A loop glutamate, flanked by an aspartate and a valine, marks the largely acidic site on esterase YqiA that this 76-residue minibinder faces.

Target sequence: MLIYIHGFNSSPESYKASLLKSCADKINMPDILEIPALSFDPAVATDQLLKIVQKYQQHNAMRPLCFIGSSLGGYYATWLAEKFDSRVVLINPAVKPYELFEDYLGFNRNIYTGEEYMLTMEHVEQLKKYRVKEITKPDRYLLMVQTGDEVLDYNQALEKYAAVPSIVEEGGGHEFIEFDRHLETVLAFCGINCLKAYS

Starting binder: GRREELRQKRAVYRARKLVGVARAAEAAGDDNPGLVRFLRSQHDAIRGAARSFSPKYARQALRYLAVVRDYVERHQ

Predicted structure:
Amino acid sequence: MLIYIHGFNSSPESYKASLLKSCADKINMPDILEIPALSFDPAVATDQLLKIVQKYQQHNAMRPLCFIGSSLGGYYATWLAEKFDSRVVLINPAVKPYELFEDYLGFNRNIYTGEEYMLTMEHVEQLKKYRVKEITKPDRYLLMVQTGDEVLDYNQALEKYAAVPSIVEEGGGHEFIEFDRHLETVLAFCGINCLKAYS
Amino acid sequence: GRREELRQKRAVYRARKLVGVARAAEAAGDDNPGLVRFLRSQHDAIRGAARSFSPKYARQALRYLAVVRDYVERHQ
Repeated sequence: MLIYIHGFNSSPESYKASLLKSCADKINMPDILEIPALSFDPAVATDQLLKIVQKYQQHNAMRPLCFIGSSLGGYYATWLAEKFDSRVVLINPAVKPYELFEDYLGFNRNIYTGEEYMLTMEHVEQLKKYRVKEITKPDRYLLMVQTGDEVLDYNQALEKYAAVPSIVEEGGGHEFIEFDRHLETVLAFCGINCLKAYS
Repeated sequence: GRREELRQKRAVYRARKLVGVARAAEAAGDDNPGLVRFLRSQHDAIRGAARSFSPKYARQALRYLAVVRDYVERHQ
């Protein structure tokens, strides 16, 4: 099971989510990928994720989990990977997203879903609860960063995940330009071989 | 330094995303008043901040914001 965790003010309709959906369809394994539409509210979003994992483990206990997280979703994915001892792919991950949330206090609109909401300091404090101070088992992680990231200081990710396998590309941006080049590597890291797709 | 430069890059990135939002709404015929208020408030906040940016980032932000402003003014 692959769980893709989208970023702040994003949705399952985003660039990388769409590429993963397309890849899963091409290999005739659409049920291997879960892409939840997460609430902006950290307590609600993390509860959504926990329920998905718990439901999966009840019905698929013999199959491993892998999390794929982008930006804020990378922050959640690290928390889940440590909680469930799972593999995780991090794409331009946020390390201190609670510091970024302060820039977005007040009225917000999700550009993909049209959802309007008020972001408050309570949400910022809730987000801090999911902080992983120290990662374990570095080999369960694959870090992917592009140094041209306009939103996040990529050095924070390089520092936090210093010991993990990584793909570090010069240039690009926050949305991870040309992510399709890495679909095969990401899926293989999660134990899925795209080249075995049905003919 | 680097922290301030990233803050200015982030604002330019945000302005570019707002252009995409405005263009998608126009193409869909969606002139939701909530969306127009959102775009106006974001435009004004970024424009205000850009007054303290380096010339490079100020010009980049203002170019994107001009597109956003045009949309907002046509739909208010």

All structures and binding outcomes here are computed predictions, not measurements.

At the start, binder helix 1 lies along that glutamate, target E150, and its neighbors, while helix 2 meets target F107 to R109. Residues numbered 99 and above belong to the target, and lower numbers to the binder. Each design is made from the incumbent, the best design so far.

## Design 1: L6Y

L6, in binder helix 1, rests against target D153. With L6Y, the binder's predicted grip on the target tightens, and this design becomes the incumbent.

Y6 keeps the D153 contact and extends across target E150, V151 and L152. Nearby, binder R2 now packs against D153, and R3 against E99. The broad tyrosine ring probably helps by covering more of the loop than leucine can.

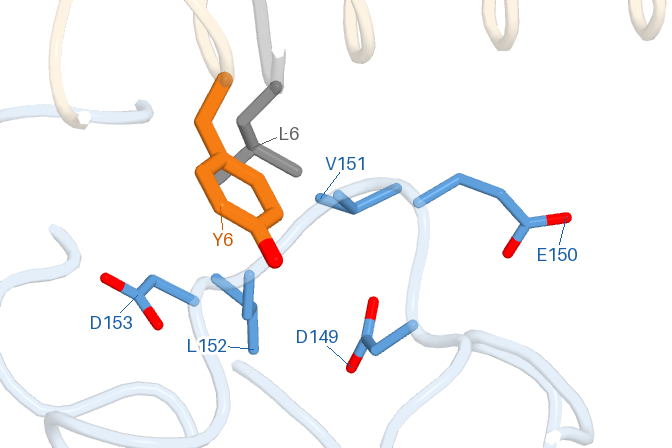
L6Y beside target D149 to D153, with the old side chain in gray, the new one in orange and target residues in blue. Only one of the repeated predictions is pictured each time, with dashes for its possible hydrogen bonds; some don't hold up in repeat predictions, and the text doesn't count them.

## Design 2: R2K, Y6H

Binder R2 lies against target D153 and forms a salt bridge with it, while Y6 spans E150 to D153. Together, R2K and Y6H are predicted to be unfavorable for binding, and the incumbent stays.

K2 retains the salt bridge but not the packing, H6 reaches only D153, and R3 no longer packs against E99. The smaller side chains seem to cover too little surface, though their effects cannot be separated.

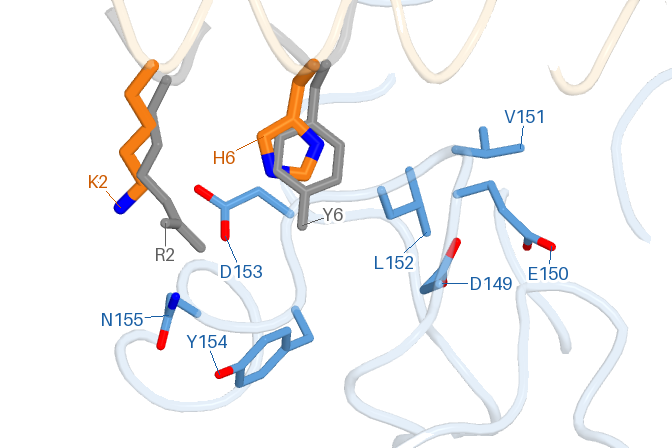
Y6H and R2K beside target D149 to N155.

## Design 3: R3Y, R16K, F38L

In helix 1, R3 packs and pairs with target E99, and R16 pairs with E150. In helix 2, F38 lies across target F107, N108 and R109. Modelling suggests that R3Y, R16K and F38L together probably impair binding severely, and none is kept.

The variant cannot be placed reliably on the target, so its contacts are unknown. Losing a positive charge, shortening a basic side chain or removing an aromatic ring could each contribute.

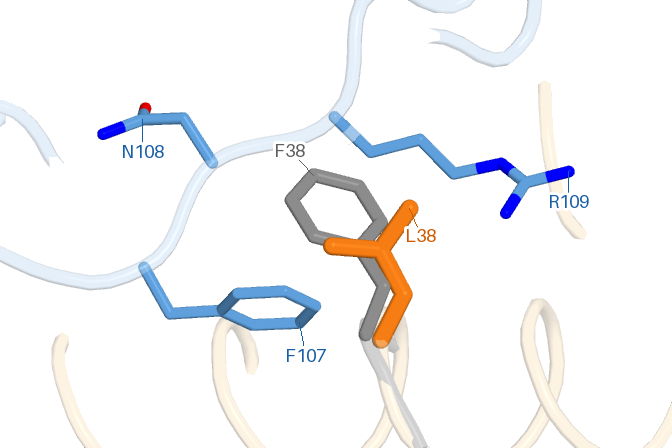
F38L overlaid on the incumbent's pose, with target F107, N108 and R109.

## Design 4: R7E, K17Q, S41M

Binder R7 grazes target D103, K17 forms a salt bridge with E175, and S41 in helix 2 just reaches F107. According to the prediction, R7E, K17Q and S41M make the binder far worse at holding the target. The incumbent is unchanged.

No dependable binding geometry emerges. Removing two positive charges and adding a negative one near D103 plausibly suits this acidic surface poorly, although the larger methionine may also matter.

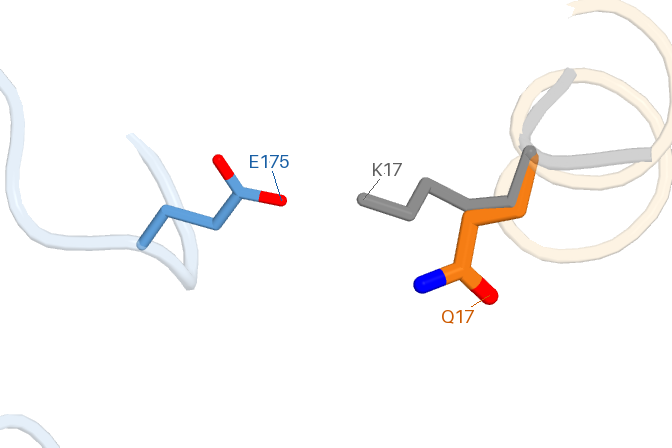
K17Q overlaid on the incumbent's pose, with target E175.

## Design 5: Y6R

Y6R puts a flexible, positive side chain in place of the ring that covers target E150 to D153. Predicted affinity after the change stands below that of the incumbent, so Y6 stays.

R6 forms a salt bridge with D153 and packs against L152 and D153, but leaves E150 and V151. Binder R2 loses both its packing and its salt bridge with D153, and R3 its packing against E99. The new arginine appears to take over R2's partner while covering less of the loop.

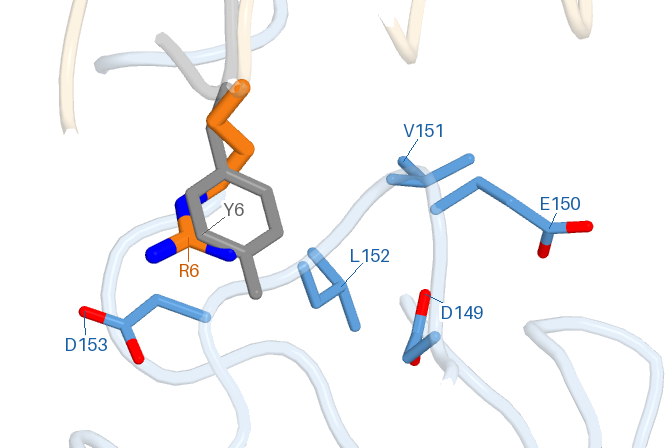
Y6R beside target D149 to D153.

## Design 6: L35Q

L35, in helix 2, leans on target R109. L35Q is expected to make the binder bind about as well as before, and it is not carried forward.

Q35 leans on R109 too. This contact apparently accepts a polar side chain of similar size as readily as a hydrophobic one.

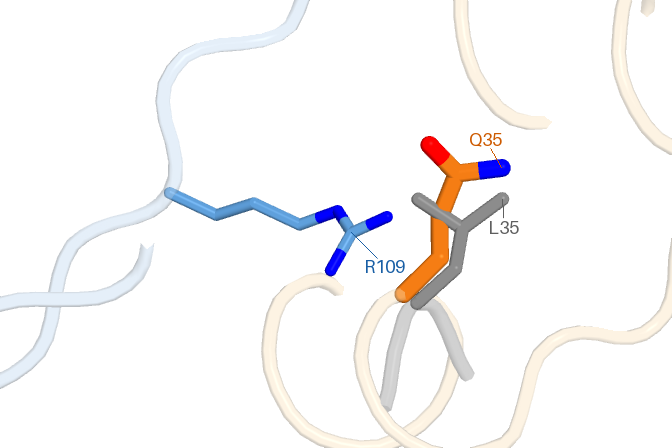
L35Q beside target R109.

## Design 7: R7N, V21W, F38I

Binder R7 has a glancing contact with target D103, V21 in helix 1 sits against I111, and F38 covers F107 to R109. The modelled grip of the R7N, V21W, F38I variant loosens sharply, and the incumbent stands.

The prediction settles on no clear complex. Tryptophan may crowd I111, and branched isoleucine may be a poor substitute for a flat ring, but neither effect is separated from that of R7N.

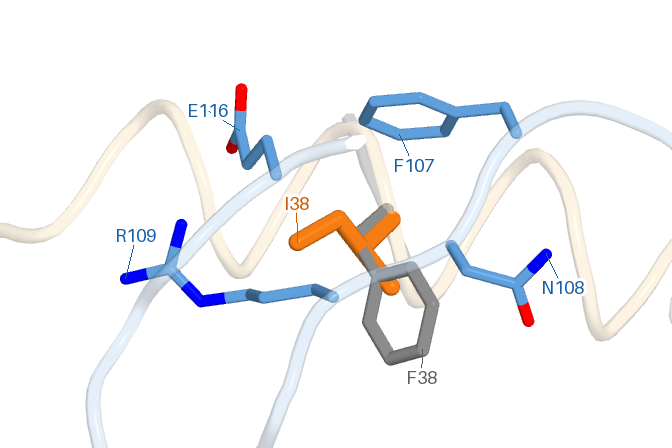
F38I overlaid on the incumbent's pose, with target F107 to R109 and E116.

## Design 8: L18Y, N32D, S54E

Neither L18 in helix 1 nor S54 in a binder loop contacts the target consistently, and loop residue N32 only brushes target R109. The combination of L18Y, N32D and S54E is computed to be favorable for binding, and all three join L6Y in the incumbent.

D32 forms a salt bridge with R109, Y18 lightly touches I111, and E54 still has no stable contact. Binder Q42 loses a hydrogen bond to the backbone of target F107. The new charge pair is the likeliest source of the gain, though N32D is not tested alone.

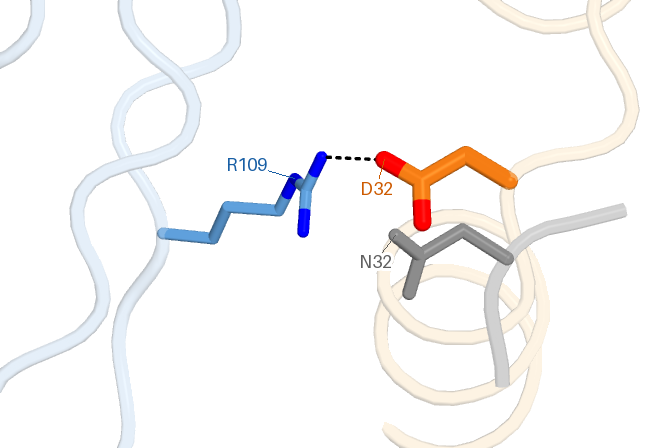
N32D beside target R109.

## Design 9: Y13R, R16N, Q42P

Y13, in helix 1, nestles against target E150, V151 and H174 and hydrogen-bonds to E175. Binder R16 pairs with E150, and Q42 skims F107. In the model, Y13R, R16N and Q42P probably impair binding greatly, and they are dropped.

The binder's position is too uncertain to read contacts from. The changes remove a well-packed ring and a salt bridge, and proline may distort helix 2, so there are several possible causes.

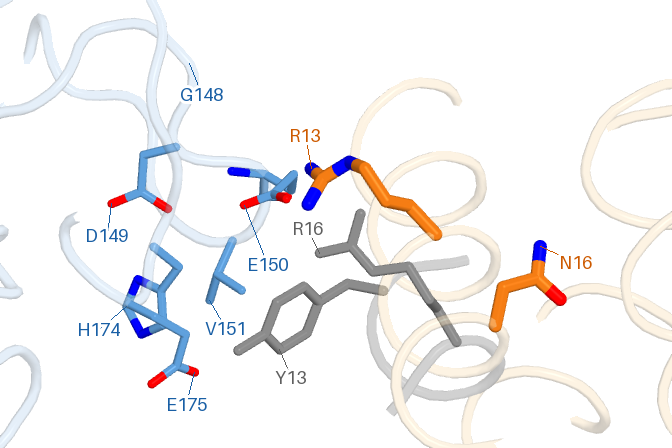
Y13R and R16N overlaid on the incumbent's pose, with target G148 to V151, H174 and E175.

## Design 10: R3Y, Y13N, Q42I

Binder R3 rests on target E99 and forms salt bridges with E99 and E102. Y13 contacts E150, V151, H174 and E175, while Q42 only just meets F107. According to the prediction, R3Y, Y13N and Q42I leave the binder much worse at holding the target, so the incumbent remains.

No trustworthy arrangement results. Tyrosine lacks R3's charge and asparagine lacks Y13's broad surface, either of which could account for the loss.

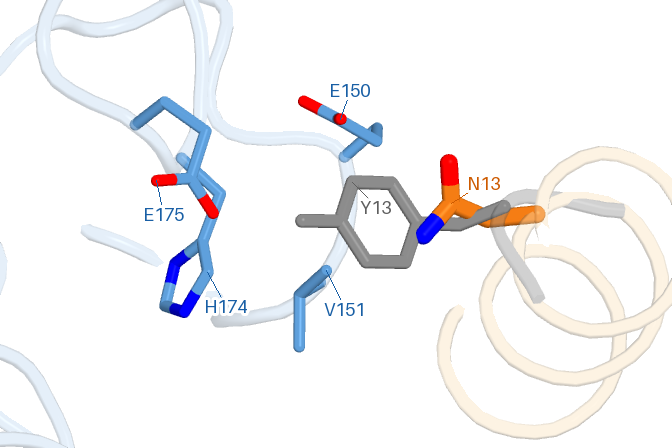
Y13N beside target E150, V151, H174 and E175.

## Design 11: R7N

R7N shortens and neutralizes a helix 1 side chain that makes only marginal contact with target D103. Computed affinity stands below that of the incumbent, and R7 is retained.

N7 has no lasting contact with the target. So light a contact hardly explains the loss, but attraction between arginine and the acidic surface, which needs no close packing, may do so.

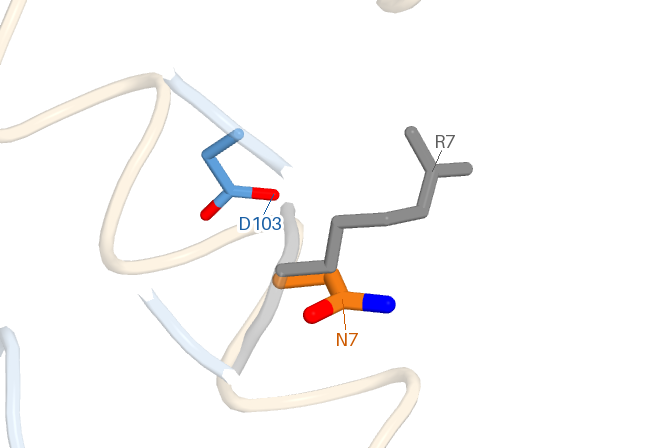
R7N beside target D103.

## Design 12: Y6R

Y6R is now made in the incumbent from design 8, where Y6 still spans target E150 to D153. The change is predicted to make the binder bind the target worse, and it is not kept.

R6 hydrogen-bonds to the backbone of D149 and packs against L152 and D153. It again gives up E150 and V151, while binder R2 and R3 lose their packing. As in design 5, a new polar contact seems not to repay the lost coverage.

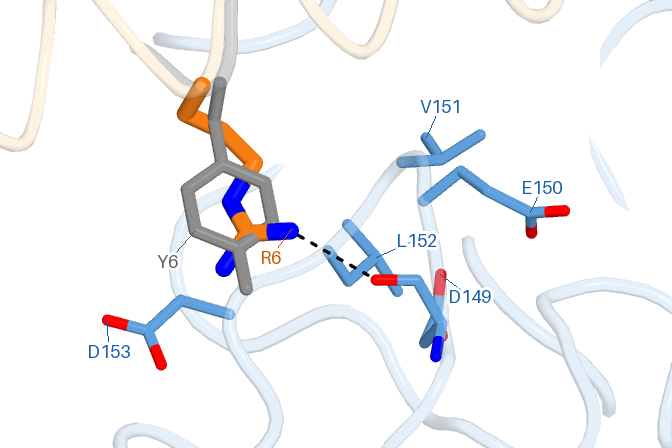
Y6R alongside the target loop from D149 to D153.

## Design 13: R14D, V21A

In helix 1, R14 lies against target Y104, and V21 against I111. With R14D and V21A, the modelled grip on the target tightens, and both changes enter the incumbent.

D14 keeps the packing against Y104 and adds a hydrogen bond to it. A21 still touches I111, and binder Y18 and F38 now pack there too. Aspartate is a good acceptor for a tyrosine hydroxyl, and the small alanine may let the rings close in on I111. Either change, or both, could supply the gain.

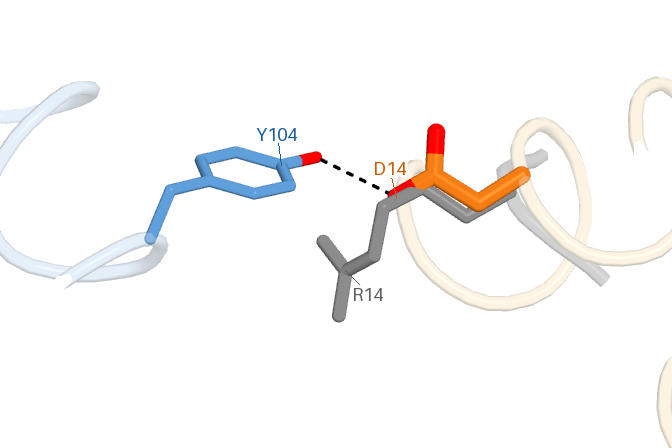
R14D beside target Y104.

## Design 14: Y6F, K17Q, Y18L

Binder Y6 covers target E150 to D153. In this incumbent, K17 lies along I111 and Y112, and Y18 also meets I111. Y6F, K17Q and Y18L together are predicted to be strongly unfavorable for binding, and none is adopted.

With no reliable model of the complex, the cause stays open. The missing hydroxyl at position 6, the lost charge at 17 and reduced packing around I111 are all candidates.

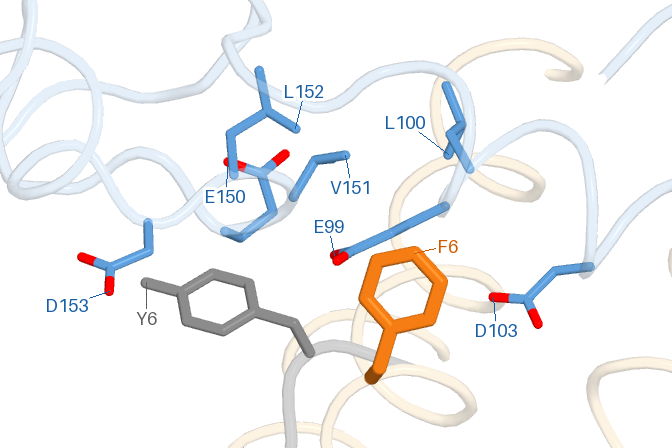
Y6F with target E99, L100, D103 and E150 to D153.

## Design 15: R3K, F38L

Binder R3 rests on target E99 and pairs with E102, while F38 contacts F107, N108, R109 and I111. As modelled, R3K with F38L probably impairs binding by a wide margin, and the incumbent holds.

K3 makes only a salt bridge with E99, and L38 reaches only R109. Binder Y6 slips off V151, and a new salt bridge from binder R37 to target E116 does not compensate. Both changes look conservative, but the packing they give up suggests that shape matters here beyond charge or hydrophobicity.

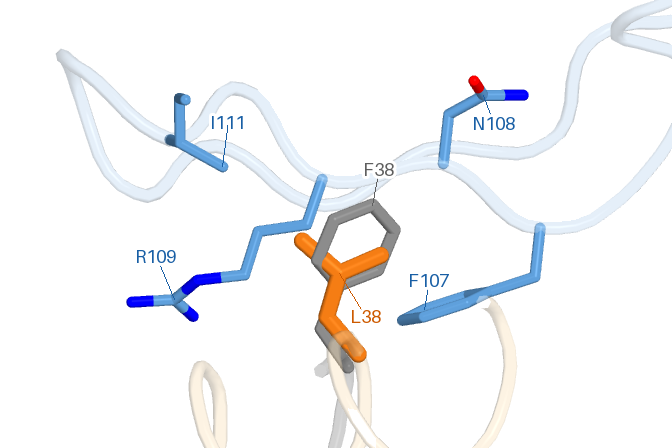
F38L beside target F107, N108, R109 and I111.

## Design 16: R3N, Y13L, R16N

Binder R3 engages target E99 and E102, and R16 pairs with E150. Y13 sits among E150, V151, H174 and E175, hydrogen-bonding to the last. According to the prediction, R3N, Y13L and R16N make the binder far worse at holding the target, and they are set aside.

The new contacts cannot be assigned with confidence. Asparagine cannot form salt bridges and leucine has no hydroxyl to offer E175, so lost pairing with the target's glutamates is a plausible cause.

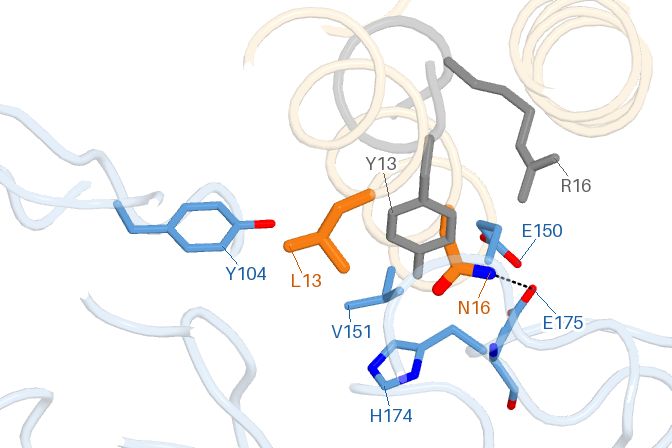
Y13L and R16N with target Y104, E150, V151, H174 and E175.

## Design 17: Y6N, Y13K

Binder Y6 and Y13 both touch target E150 and V151, with Y6 extending to L152 and D153, and Y13 to H174 and E175. Expected affinity after Y6N and Y13K stands far below that of the incumbent, which keeps both tyrosines.

No well-defined bound position is found. Removing both rings presumably strips much of the packing from this loop, and lysine's charge appears unable to make up for it.

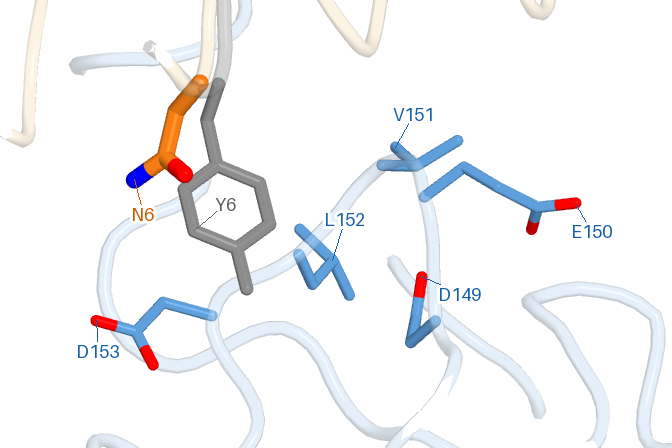
Y6N overlaid on the incumbent's pose, with target D149 to D153.

## The best design and what the target wants

Design 13 is the best overall. It carries L6Y, R14D, L18Y, V21A, N32D and S54E, and is predicted to bind far better than the start, with a confidently modelled interface.

Final binder: GRREEYRQKRAVYDARKYVGAARAAEAAGDDDPGLVRFLRSQHDAIRGAARSFEPKYARQALRYLAVVRDYVERHQ

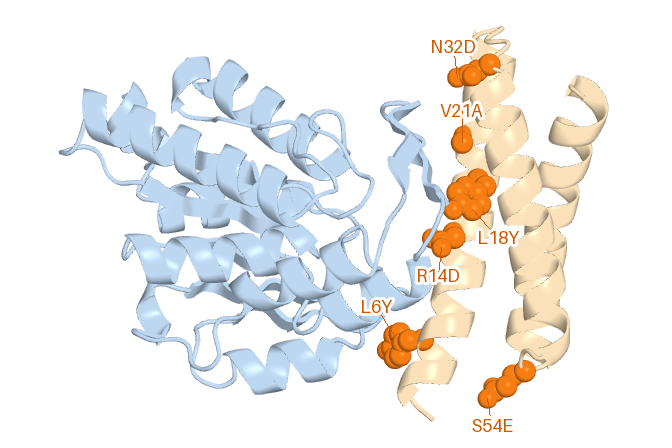
The final complex, with the target in pale blue, the binder in pale orange and side chains that differ from the start as orange spheres.

The predictions favor aromatic packing with charged partners around it. The clearest case is tyrosine at binder position 6, which covers target E150 to D153 and outranks leucine and arginine in single changes. Y13 against V151, H174 and E175, and F38 against F107 to R109 and I111, also appear to carry the interface, although they are only ever changed alongside other residues.

Favored charges follow the local surface. Arginines at binder positions 2, 3, 7, 10 and 16 form salt bridges with target D153, E102, D103 and E150 in the final model, though only R7 is tested alone. Aspartate appears to suit position 32, opposite target R109, and position 14, beside Y104. Around target I111, the preferred combination is K17, Y18 and a small A21, while position 35 tolerates leucine or glutamine.

The predictions argue against trading ring coverage for a polar contact, stripping the basic residues that face target acids, and assuming that a similar side chain will preserve the packing.